The site on ribosome-binding factor A from Rhodospirillales posed a problem of mixed chemistry. Aromatic and aliphatic side chains on a helix lay beside the polar groups of a β-sheet and charged loops, so a binder had to cover nonpolar surface without stranding groups that need water or a hydrogen-bonding partner. All structures and binding outcomes described here were computed, and none was tested experimentally.

Target sequence: MKTQAAGPSQRQLRVAEEVRHALSSVFLRGEFRDPVLVGARITVTEVRASPDLKHMTAFVSGLGRDVPPEQFAALKRAGAFFRTEVAKAVKLRVAPDIHFQADTALEYAMKMNEVFARPEVARDIAPVVKTED

Starting nanobody, numbered sequentially along the chain: QVQLQESGGGLVQAGGSLRLSCAASGNITSSYILGWYRQAPGKEREFVAGIKGGITDYADSVKGRFTISRDNAKNTVYLQMNSLKPEDTAVYYCAAFDQDIWFFYWGQGTQVTVSS

The predicted pose of the binder on its target:
């Protein structure tokens, strides 16, 4: 049986943390054109990078824990802006697409990924999920 | 963009059976895990069953009673629920999880009510 990496590579983890930092700075500054986002209190709890580093999913919470649907819609509309801001802060070969999801989904995601990513204990030896340098 | 629509919920007596369906639209690739979660009033949403590439898994509370299956041609996931108990009463949500980008898509949910 081929060994499949269950978890992210060290490069995915490092890049994801750099992106989390960049996105957190953007939200702290609060300099959005969309008035829906100007008044929003959005916290980036975690970022997960795809194996090819072309996609970053930011798990977010808001004031009182939940981010309203209209704020998620505004985040999606501002995708090009977030892509640009991340590209300024994190040097990557290709600027990644930024996706936003409620941080309550993180626990569901970890559970799903754990169940269907076996055997994860050998993830650093021979990953089937292709990890780029 | 993935969209999910559940159907097949309803009222059933304990010991009975129901079959839930989830029609998926959009680009569902081999990186996706499809599954079912449920949420009873006042409780957290919990995992029920999942399927990826013929591999299935179940919550302990439903093992042996529930069966998940997928019809790839119809892009549809099923949950066969047998030997239903009142504690199975919940809103059942179809879920699609893209493992490559770590993103969940959810359906609107379908109510299952099991009377004693």
């Amino acid at each position: 049986m081929k060994t499949q990496a269950a978890g992210p590579s060290q490069r995915q983890l490092r890049v994801a943390e750099e992106v989390r930092h960049a996105l957190s700075s953007v939200f702290l500054r609060g300099e959005f054109r969309d008035p829906v986002l100007v008044g929003a209190r959005i916290t980036v709890t975690e970022v997960r990078a795809s194996p090819d580093l072309k996609h970053m999913t930011a798990f977010v919470s808001g004031l009182g824990r939940d981010v309203p649907p209209e704020q998620f819609a505004a985040l999606k509309r501002a995708g090009a802006f977030f892509r640009t801001e991340v590209a300024k802060a994190v040097k990557l070969r290709v600027a990644p697409d930024i996706h936003f999801q409620a941080d309550t989904a993180l626990e569901y995601a970890m559970k799903m990924n754990e169940v269907f990513a076996r055997p994860e204990v050998a993830r650093d030896i021979a990953p089937v999920v292709k990890t780029e340098d | 963009q993935v969209q999910l629509q559940e159907s097949g919920g309803g009222l059933v007596q304990a010991g009975g059976s129901l079959r839930l369906s989830c029609a998926a639209s959009g680009n569902i690739t081999s990186s996706y895990i499809l599954g079912w979660y449920r949420q009873a009033p006042g409780k957290e949403r919990e995992f029920v069953a999942g399927i990826k590439g013929g591999i299935t898994d179940y919550a302990d509370s439903v093992k042996g009673r529930f069966t998940i299956s997928r019809d790839n041609a119809k892009n549809t996931v099923y949950l066969q629920m047998n030997s239903l108990k009142p504690e199975d009463t919940a809103v059942y949500y179809c879920a699609a999880f893209d493992q490559d980008i770590w993103f969940f898509y959810w359906g609107q949910g379908t109510q299952v009510t099991v009377s004693s």

In the starting model, the nanobody's CDR3 met the sheet and the helix around target Tyr108 and Met112, while CDR2 lay against target Val115 and Phe116. Each trial modified the best design so far, termed the parent sequence.

## Trial 1: Position 97

With phenylalanine 97 changed to isoleucine, the nanobody was predicted to perform worse than the parent sequence. This CDR3 residue still touched target Ala109 and Met112, but binder Phe104 lost contact with that methionine. The smaller, branched side chain may have filled the space less well.

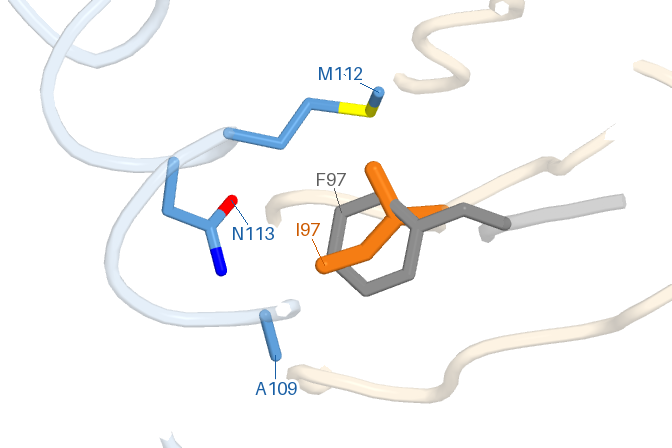
Phenylalanine 97 to isoleucine beside target Ala109, Met112 and Asn113, with the old side chain gray, the new one orange and target residues blue. The close-ups each come from a single predicted structure, whose polar contacts are dashed; the text follows the consensus of the predictions, so the two can differ.

## Trial 2: Positions 35 and 100

Glycine 35 to tryptophan, combined with aspartate 100 to histidine, was predicted to impair binding severely. Trp35 in CDR1 pressed against target Met112, which glycine had only grazed, while position 100 stayed peripheral. The pose shifted, separating binder Phe97 and Phe104 from target Met112, and binder Tyr37 stopped packing against target Tyr108. Crowding by the indole was a plausible cause, although neither substitution was tested alone.

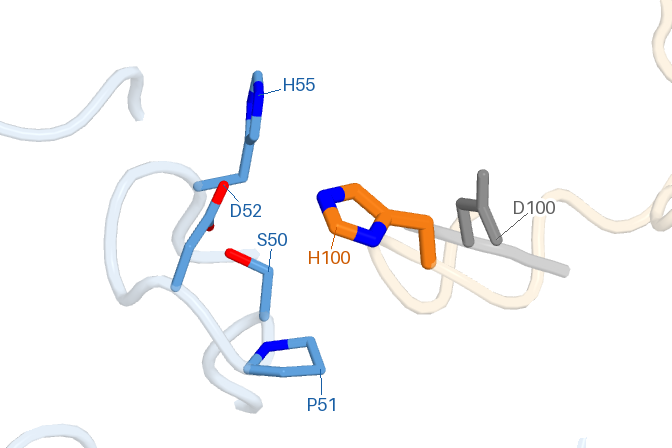
Aspartate 100 to histidine near target Ser50, Pro51, Asp52 and His55.

## Trial 3: Positions 52 and 55

Lysine 52 to tyrosine and isoleucine 55 to arginine together likely made a tighter binder. Both CDR2 positions still lay against target Phe116, and the arginine added hydrogen bonds to the backbone of target Val115 and Phe116, which isoleucine's side chain cannot form. Binder Phe47 lost contact with target Met112, and binder Gln99 its hydrogen bond to target Asn113. The pair was carried forward, its individual contributions unresolved.

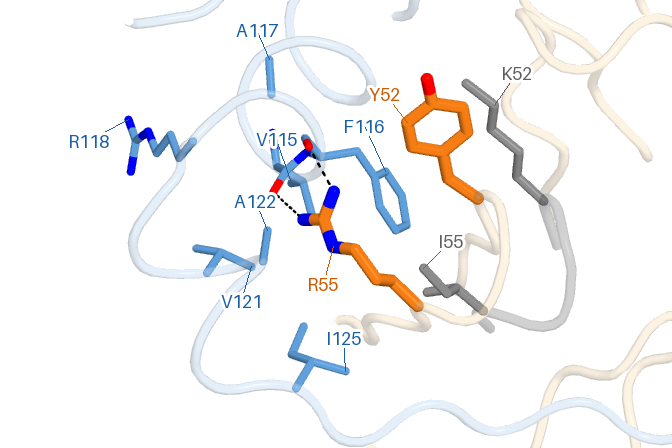
Lysine 52 to tyrosine and isoleucine 55 to arginine around target Val115, Phe116 and Arg118.

## Trial 4: Positions 102 and 104

With tryptophan 102 to phenylalanine and phenylalanine 104 to alanine, the modelled nanobody bound far less avidly. Phe102 kept the tryptophan's partners and also reached target Phe59. Ala104 preserved the backbone hydrogen bond to target Gln101 but no longer covered target Tyr108, Ala109 and Met112. That lost surface offered the simplest explanation, though the smaller ring at 102 may have contributed.

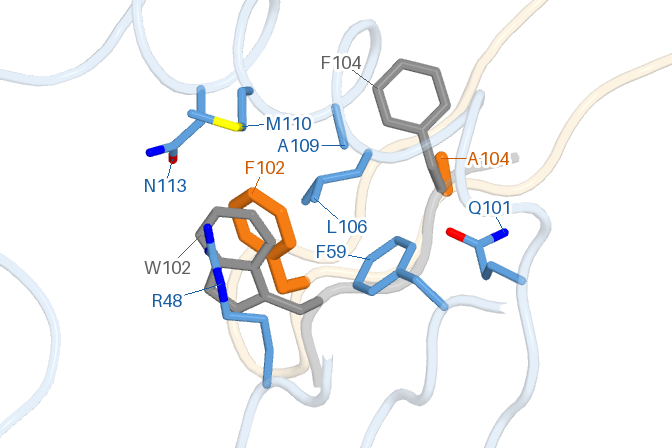
Tryptophan 102 to phenylalanine and phenylalanine 104 to alanine among target Arg48, Phe59, Gln101 and Ala109.

## Trial 5: Position 100

The aspartate 100 to asparagine variant was predicted to bind about as well as the parent sequence, which was retained. Both side chains only brushed target Ser50 and Pro51, suggesting that the charge mattered little at this edge of CDR3.

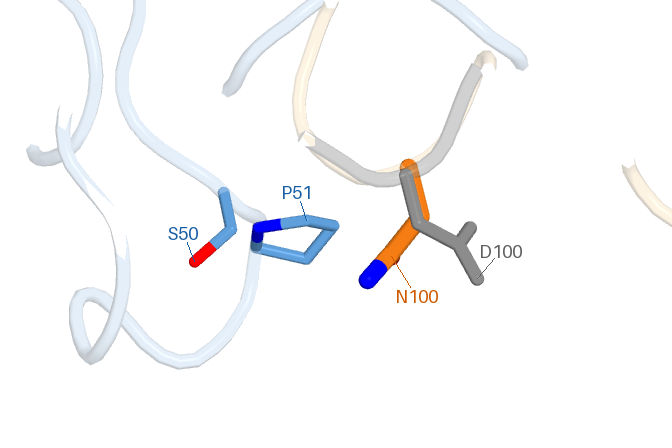
Aspartate 100 to asparagine beside target Ser50 and Pro51.

## Trial 6: Positions 51 and 104

Isoleucine 51 to asparagine, with phenylalanine 104 to lysine, rendered the nanobody much less potent in predicted binding. No reliable pose emerged, so the new contacts were unknown. Binder Ile51 had scarcely reached target Phe116, whereas Phe104 had covered nonpolar helix surface. A charge there could have been costly, as could a polar residue at 51, which usually faces a nanobody's core.

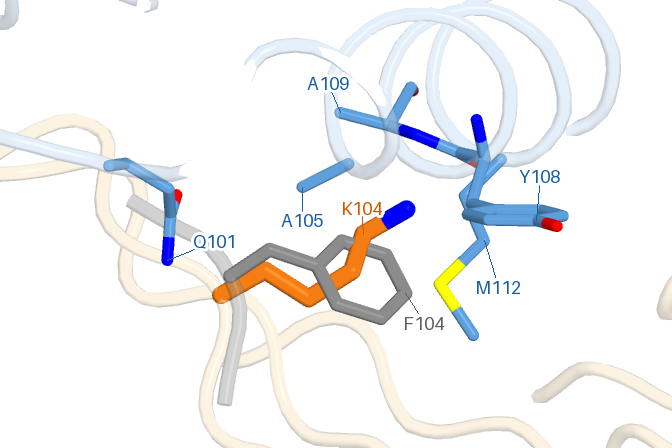
Phenylalanine 104 to lysine, laid onto the parent's pose, beside target Tyr108, Ala109 and Met112.

## Trial 7: Positions 55 and 101

The form carrying arginine 55 to leucine and isoleucine 101 to asparagine was computed to perform on a par with the parent sequence and was not adopted. Leu55 kept contact with target Phe116 without the arginine's hydrogen bonds. Asn101 still touched target His55 and bonded through its backbone to target Thr57. Binder Gln99 regained its bond to target Asn113 and binder Phe104 reached target Ala105, perhaps offsetting the loss.

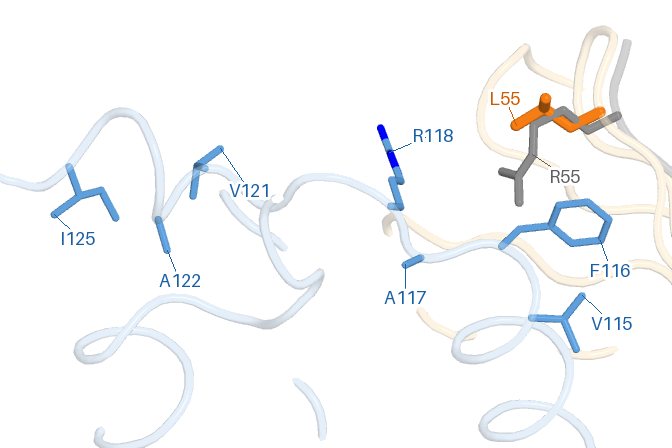
Arginine 55 to leucine near target Val115, Phe116 and Arg118.

## Trial 8: Positions 95 and 103

Alanine 95 to lysine, paired with phenylalanine 103 to leucine, was expected to impair binding greatly. The complex could not be modelled with confidence. Binder Ala95 had lain just within reach of target Met112, and Phe103 against target His99 and Gln101. A long, charged side chain may not have fitted at the base of CDR3, but the two effects could not be separated.

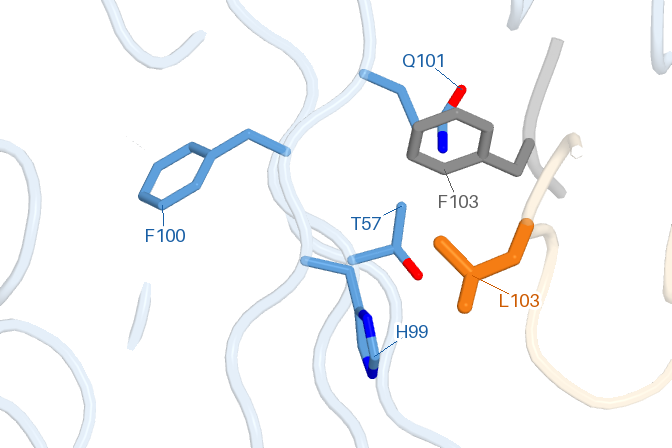
Phenylalanine 103 to leucine beside target Thr57, His99, Phe100 and Gln101.

## Trial 9: Position 103

Phenylalanine 103 to isoleucine likely tightened binding, and this variant became the parent sequence. Isoleucine lay against the same target residues, His99 and Gln101. Binder Gln99 recovered its hydrogen bond to target Asn113, while binder Phe104 left target Met112. The contacts did not clearly explain the gain, though a β-branched residue may have favored an extended backbone alongside the target strand.

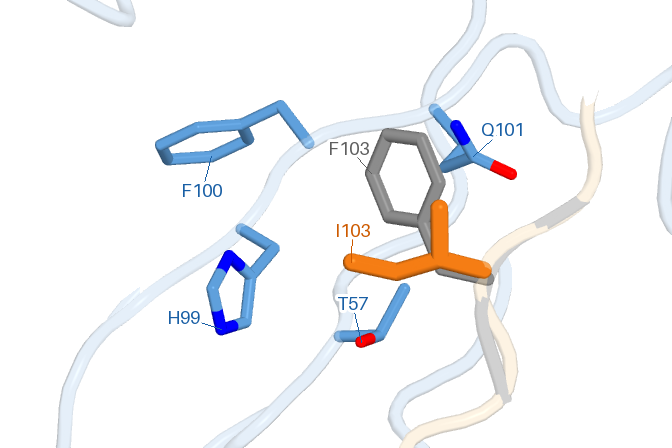
Phenylalanine 103 to isoleucine beside target Thr57, His99, Phe100 and Gln101.

## Trial 10: Position 100

With aspartate 100 changed to tyrosine, the nanobody was predicted to bind much as before. Aspartate had touched target Pro51, whereas tyrosine spread across target Ser50, Pro51 and Asp52 and formed hydrogen bonds with the last. Such bonds at an exposed rim may merely have replaced those to water, and aspartate was kept.

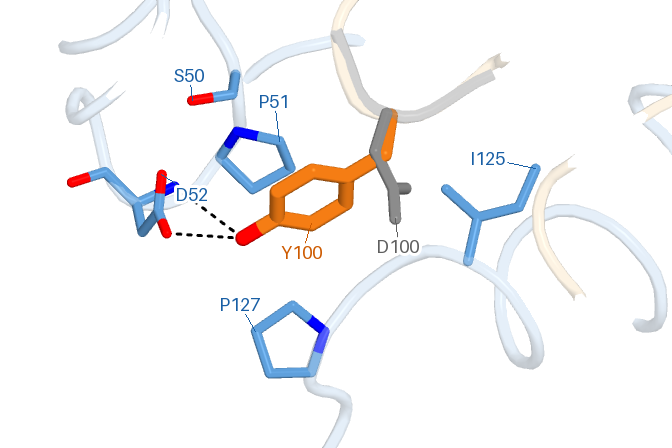
Aspartate 100 to tyrosine near target Ser50, Pro51 and Asp52.

## Trial 11: Position 53

The glycine 53 to tyrosine variant was probably as good a binder as the parent sequence, according to the prediction. Neither residue at this CDR2 position made lasting contact with the target, so the added ring apparently found nothing to cover. Glycine was retained.

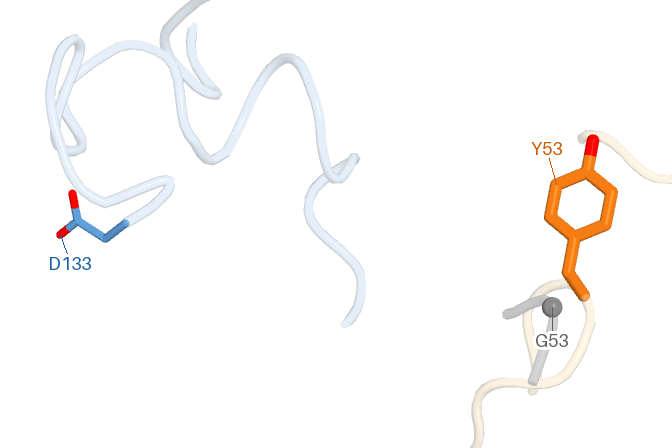
Glycine 53 to tyrosine, shown with target Asp133.

## Trial 12: Position 56

Threonine 56 to arginine left predicted binding essentially unchanged and was not carried forward. Both residues only skimmed target Phe116, and the longer, charged side chain found no new partner.

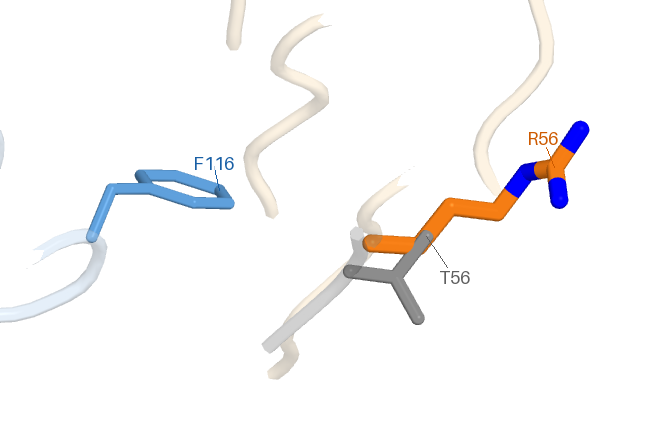
Threonine 56 to arginine near target Phe116.

## Trial 13: Position 52

The tyrosine 52 to lysine form was computed to outperform the parent sequence and replaced it. The restored lysine lay against target Phe116, as tyrosine had, while binder Arg55 gained a hydrogen bond to the backbone of target Arg118 and contact with target Glu120. The flexible lysine may have let the arginine settle better. This reversal suggested that arginine had supplied the gain in trial 3, although position 103 had since changed.

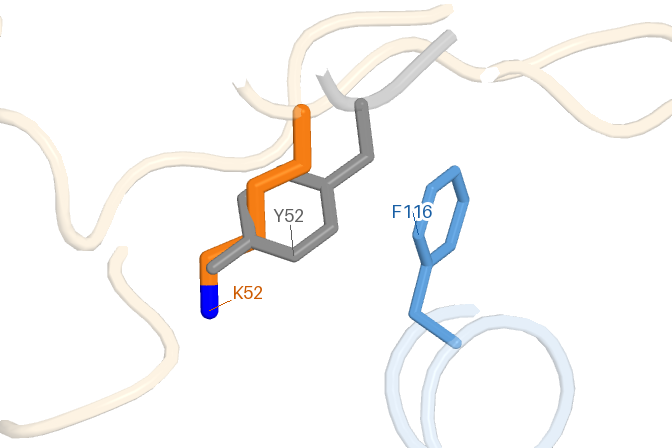
Tyrosine 52 to lysine against target Phe116.

## Trial 14: Position 57

Aspartate 57 to glutamate had no appreciable effect on predicted binding, so aspartate remained. This CDR2 residue kept touching target Val115 and Phe116 but lost both a salt bridge to target Arg118 and its closeness to the like-charged target Asp124. Those changes may have cancelled. Binder Phe104 also reached target Ala105.

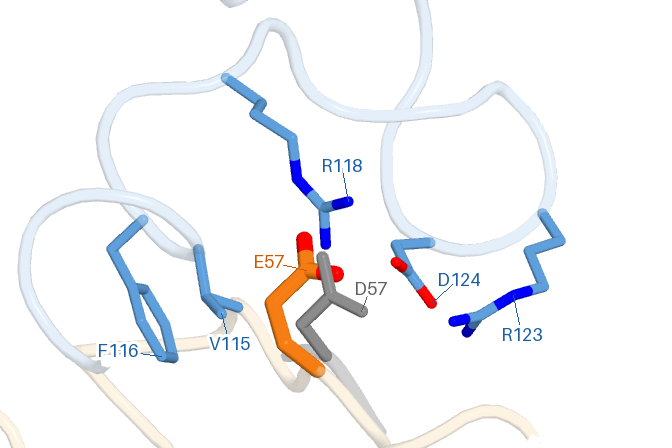
Aspartate 57 to glutamate among target Val115, Phe116, Arg118 and Asp124.

## Trial 15: Position 100

Aspartate 100 to glutamate likely made the binder neither tighter nor looser, and the parent sequence stood. The longer acid still touched only target Pro51, consistent with a tolerant rim position.

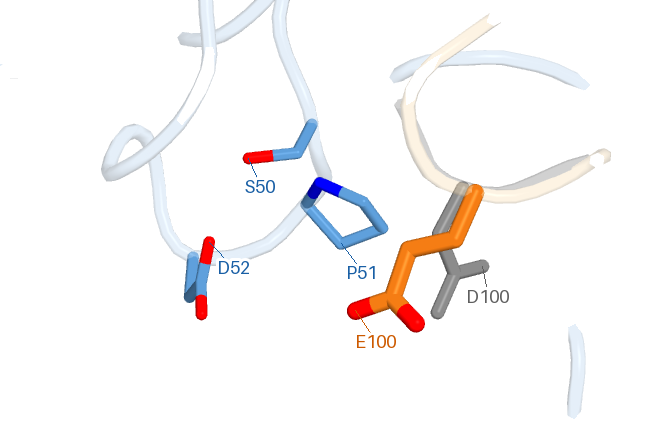
Aspartate 100 to glutamate beside target Ser50, Pro51 and Asp52.

## Trial 16: Position 57

With aspartate 57 changed to glutamine, the modelled nanobody bound about as avidly as before. Like glutamate, glutamine kept contact with target Val115 and Phe116 while giving up both the attraction and the repulsion. Binder Arg55 also lost its bond to the target Val115 backbone. The salt bridge therefore appeared dispensable, though aspartate was retained.

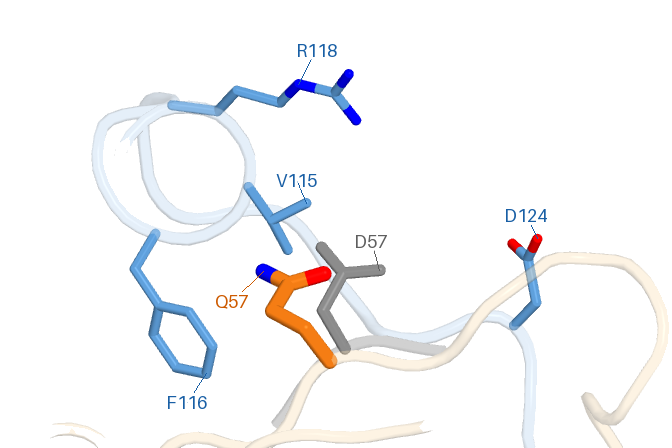
Aspartate 57 to glutamine among target Val115, Phe116, Arg118 and Asp124.

## Trial 17: Positions 97 and 104

The variant with phenylalanine 97 to leucine and phenylalanine 104 to leucine was predicted to be a weaker binder than the parent sequence. Leu97 kept contact with target Ala109, Met112 and Asn113, while Leu104 stayed on target Tyr108 but exchanged target Ala109 for Ala105. Other binder residues gained helix contacts, yet binder Arg55 lost its bond to target Phe116 and binder Asp57 its salt bridge. The leucines may have matched the helix less well than flat rings, with neither individually implicated.

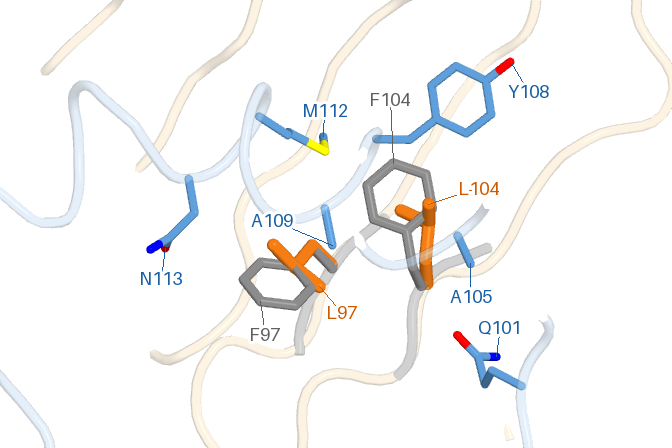
Phenylalanines 97 and 104 to leucine against target Ala105, Tyr108, Ala109, Met112 and Asn113.

## Trial 18: Position 97

Phenylalanine 97 to arginine rendered the nanobody far less potent in predicted binding. Arginine touched target Ala109 but abandoned Met112 and Asn113. Binder Phe104 regained target Met112 and binder Trp102 reached target Thr57, while some CDR2 contacts loosened. A charged group probably suited this largely nonpolar patch even less than the aliphatic replacements had.

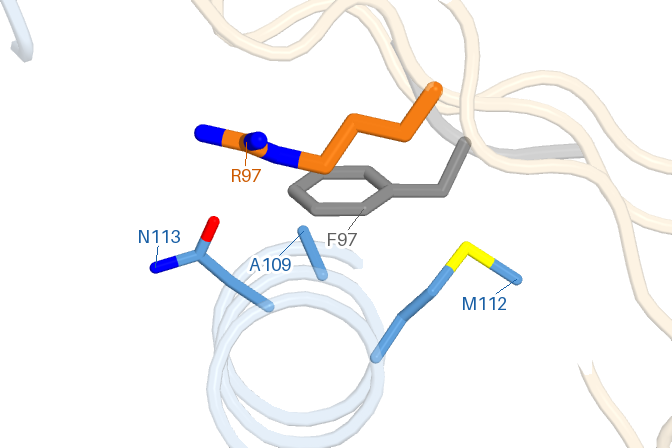
Phenylalanine 97 to arginine beside target Ala109, Met112 and Asn113.

## The resulting design

The best design arose in trial 13. It differed from the start only by isoleucine 55 to arginine and phenylalanine 103 to isoleucine, yet was predicted to bind far better, with a confidently modelled interface.

Final sequence: QVQLQESGGGLVQAGGSLRLSCAASGNITSSYILGWYRQAPGKEREFVAGIKGGRTDYADSVKGRFTISRDNAKNTVYLQMNSLKPEDTAVYYCAAFDQDIWIFYWGQGTQVTVSS

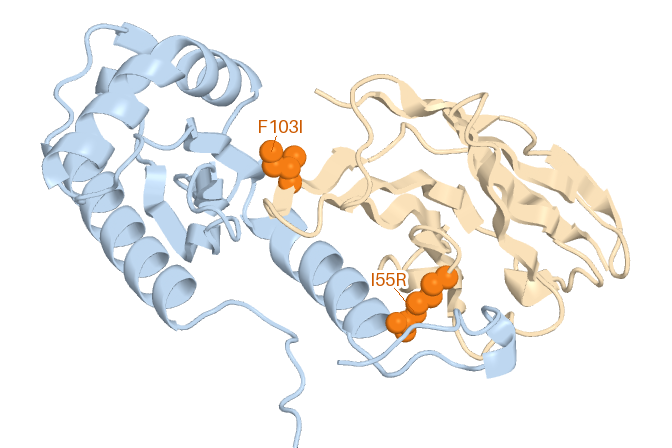
The final complex, with the target pale blue, the binder pale orange and side chains differing from the start as orange spheres.

The predictions favored aromatic cover over the target helix from Tyr108 to Asn113. Binder Phe97 had the clearest support, while Phe104 and Trp102, the latter bridging helix and sheet, were changed only in combinations. Framework Tyr37, Arg45, Phe47 and Trp106 completed this surface but were never varied. Along the target sheet, binder residues 101 and 104 supplied backbone hydrogen bonds, and isoleucine was preferred to phenylalanine at 103. Around target Phe116, the models favored lysine over tyrosine at binder position 52, together with an arginine at 55 able to reach the target backbone, although leucine was tolerated there in one pairing.

The substitutions at binder positions 53, 56 and 57, and the single ones at 100, offered no predicted benefit. The changes to avoid were smaller or charged residues at 97 and, on the less certain evidence of paired substitutions, the same at 104, bulky or charged residues at the small positions 35 and 95, and a polar residue at 51.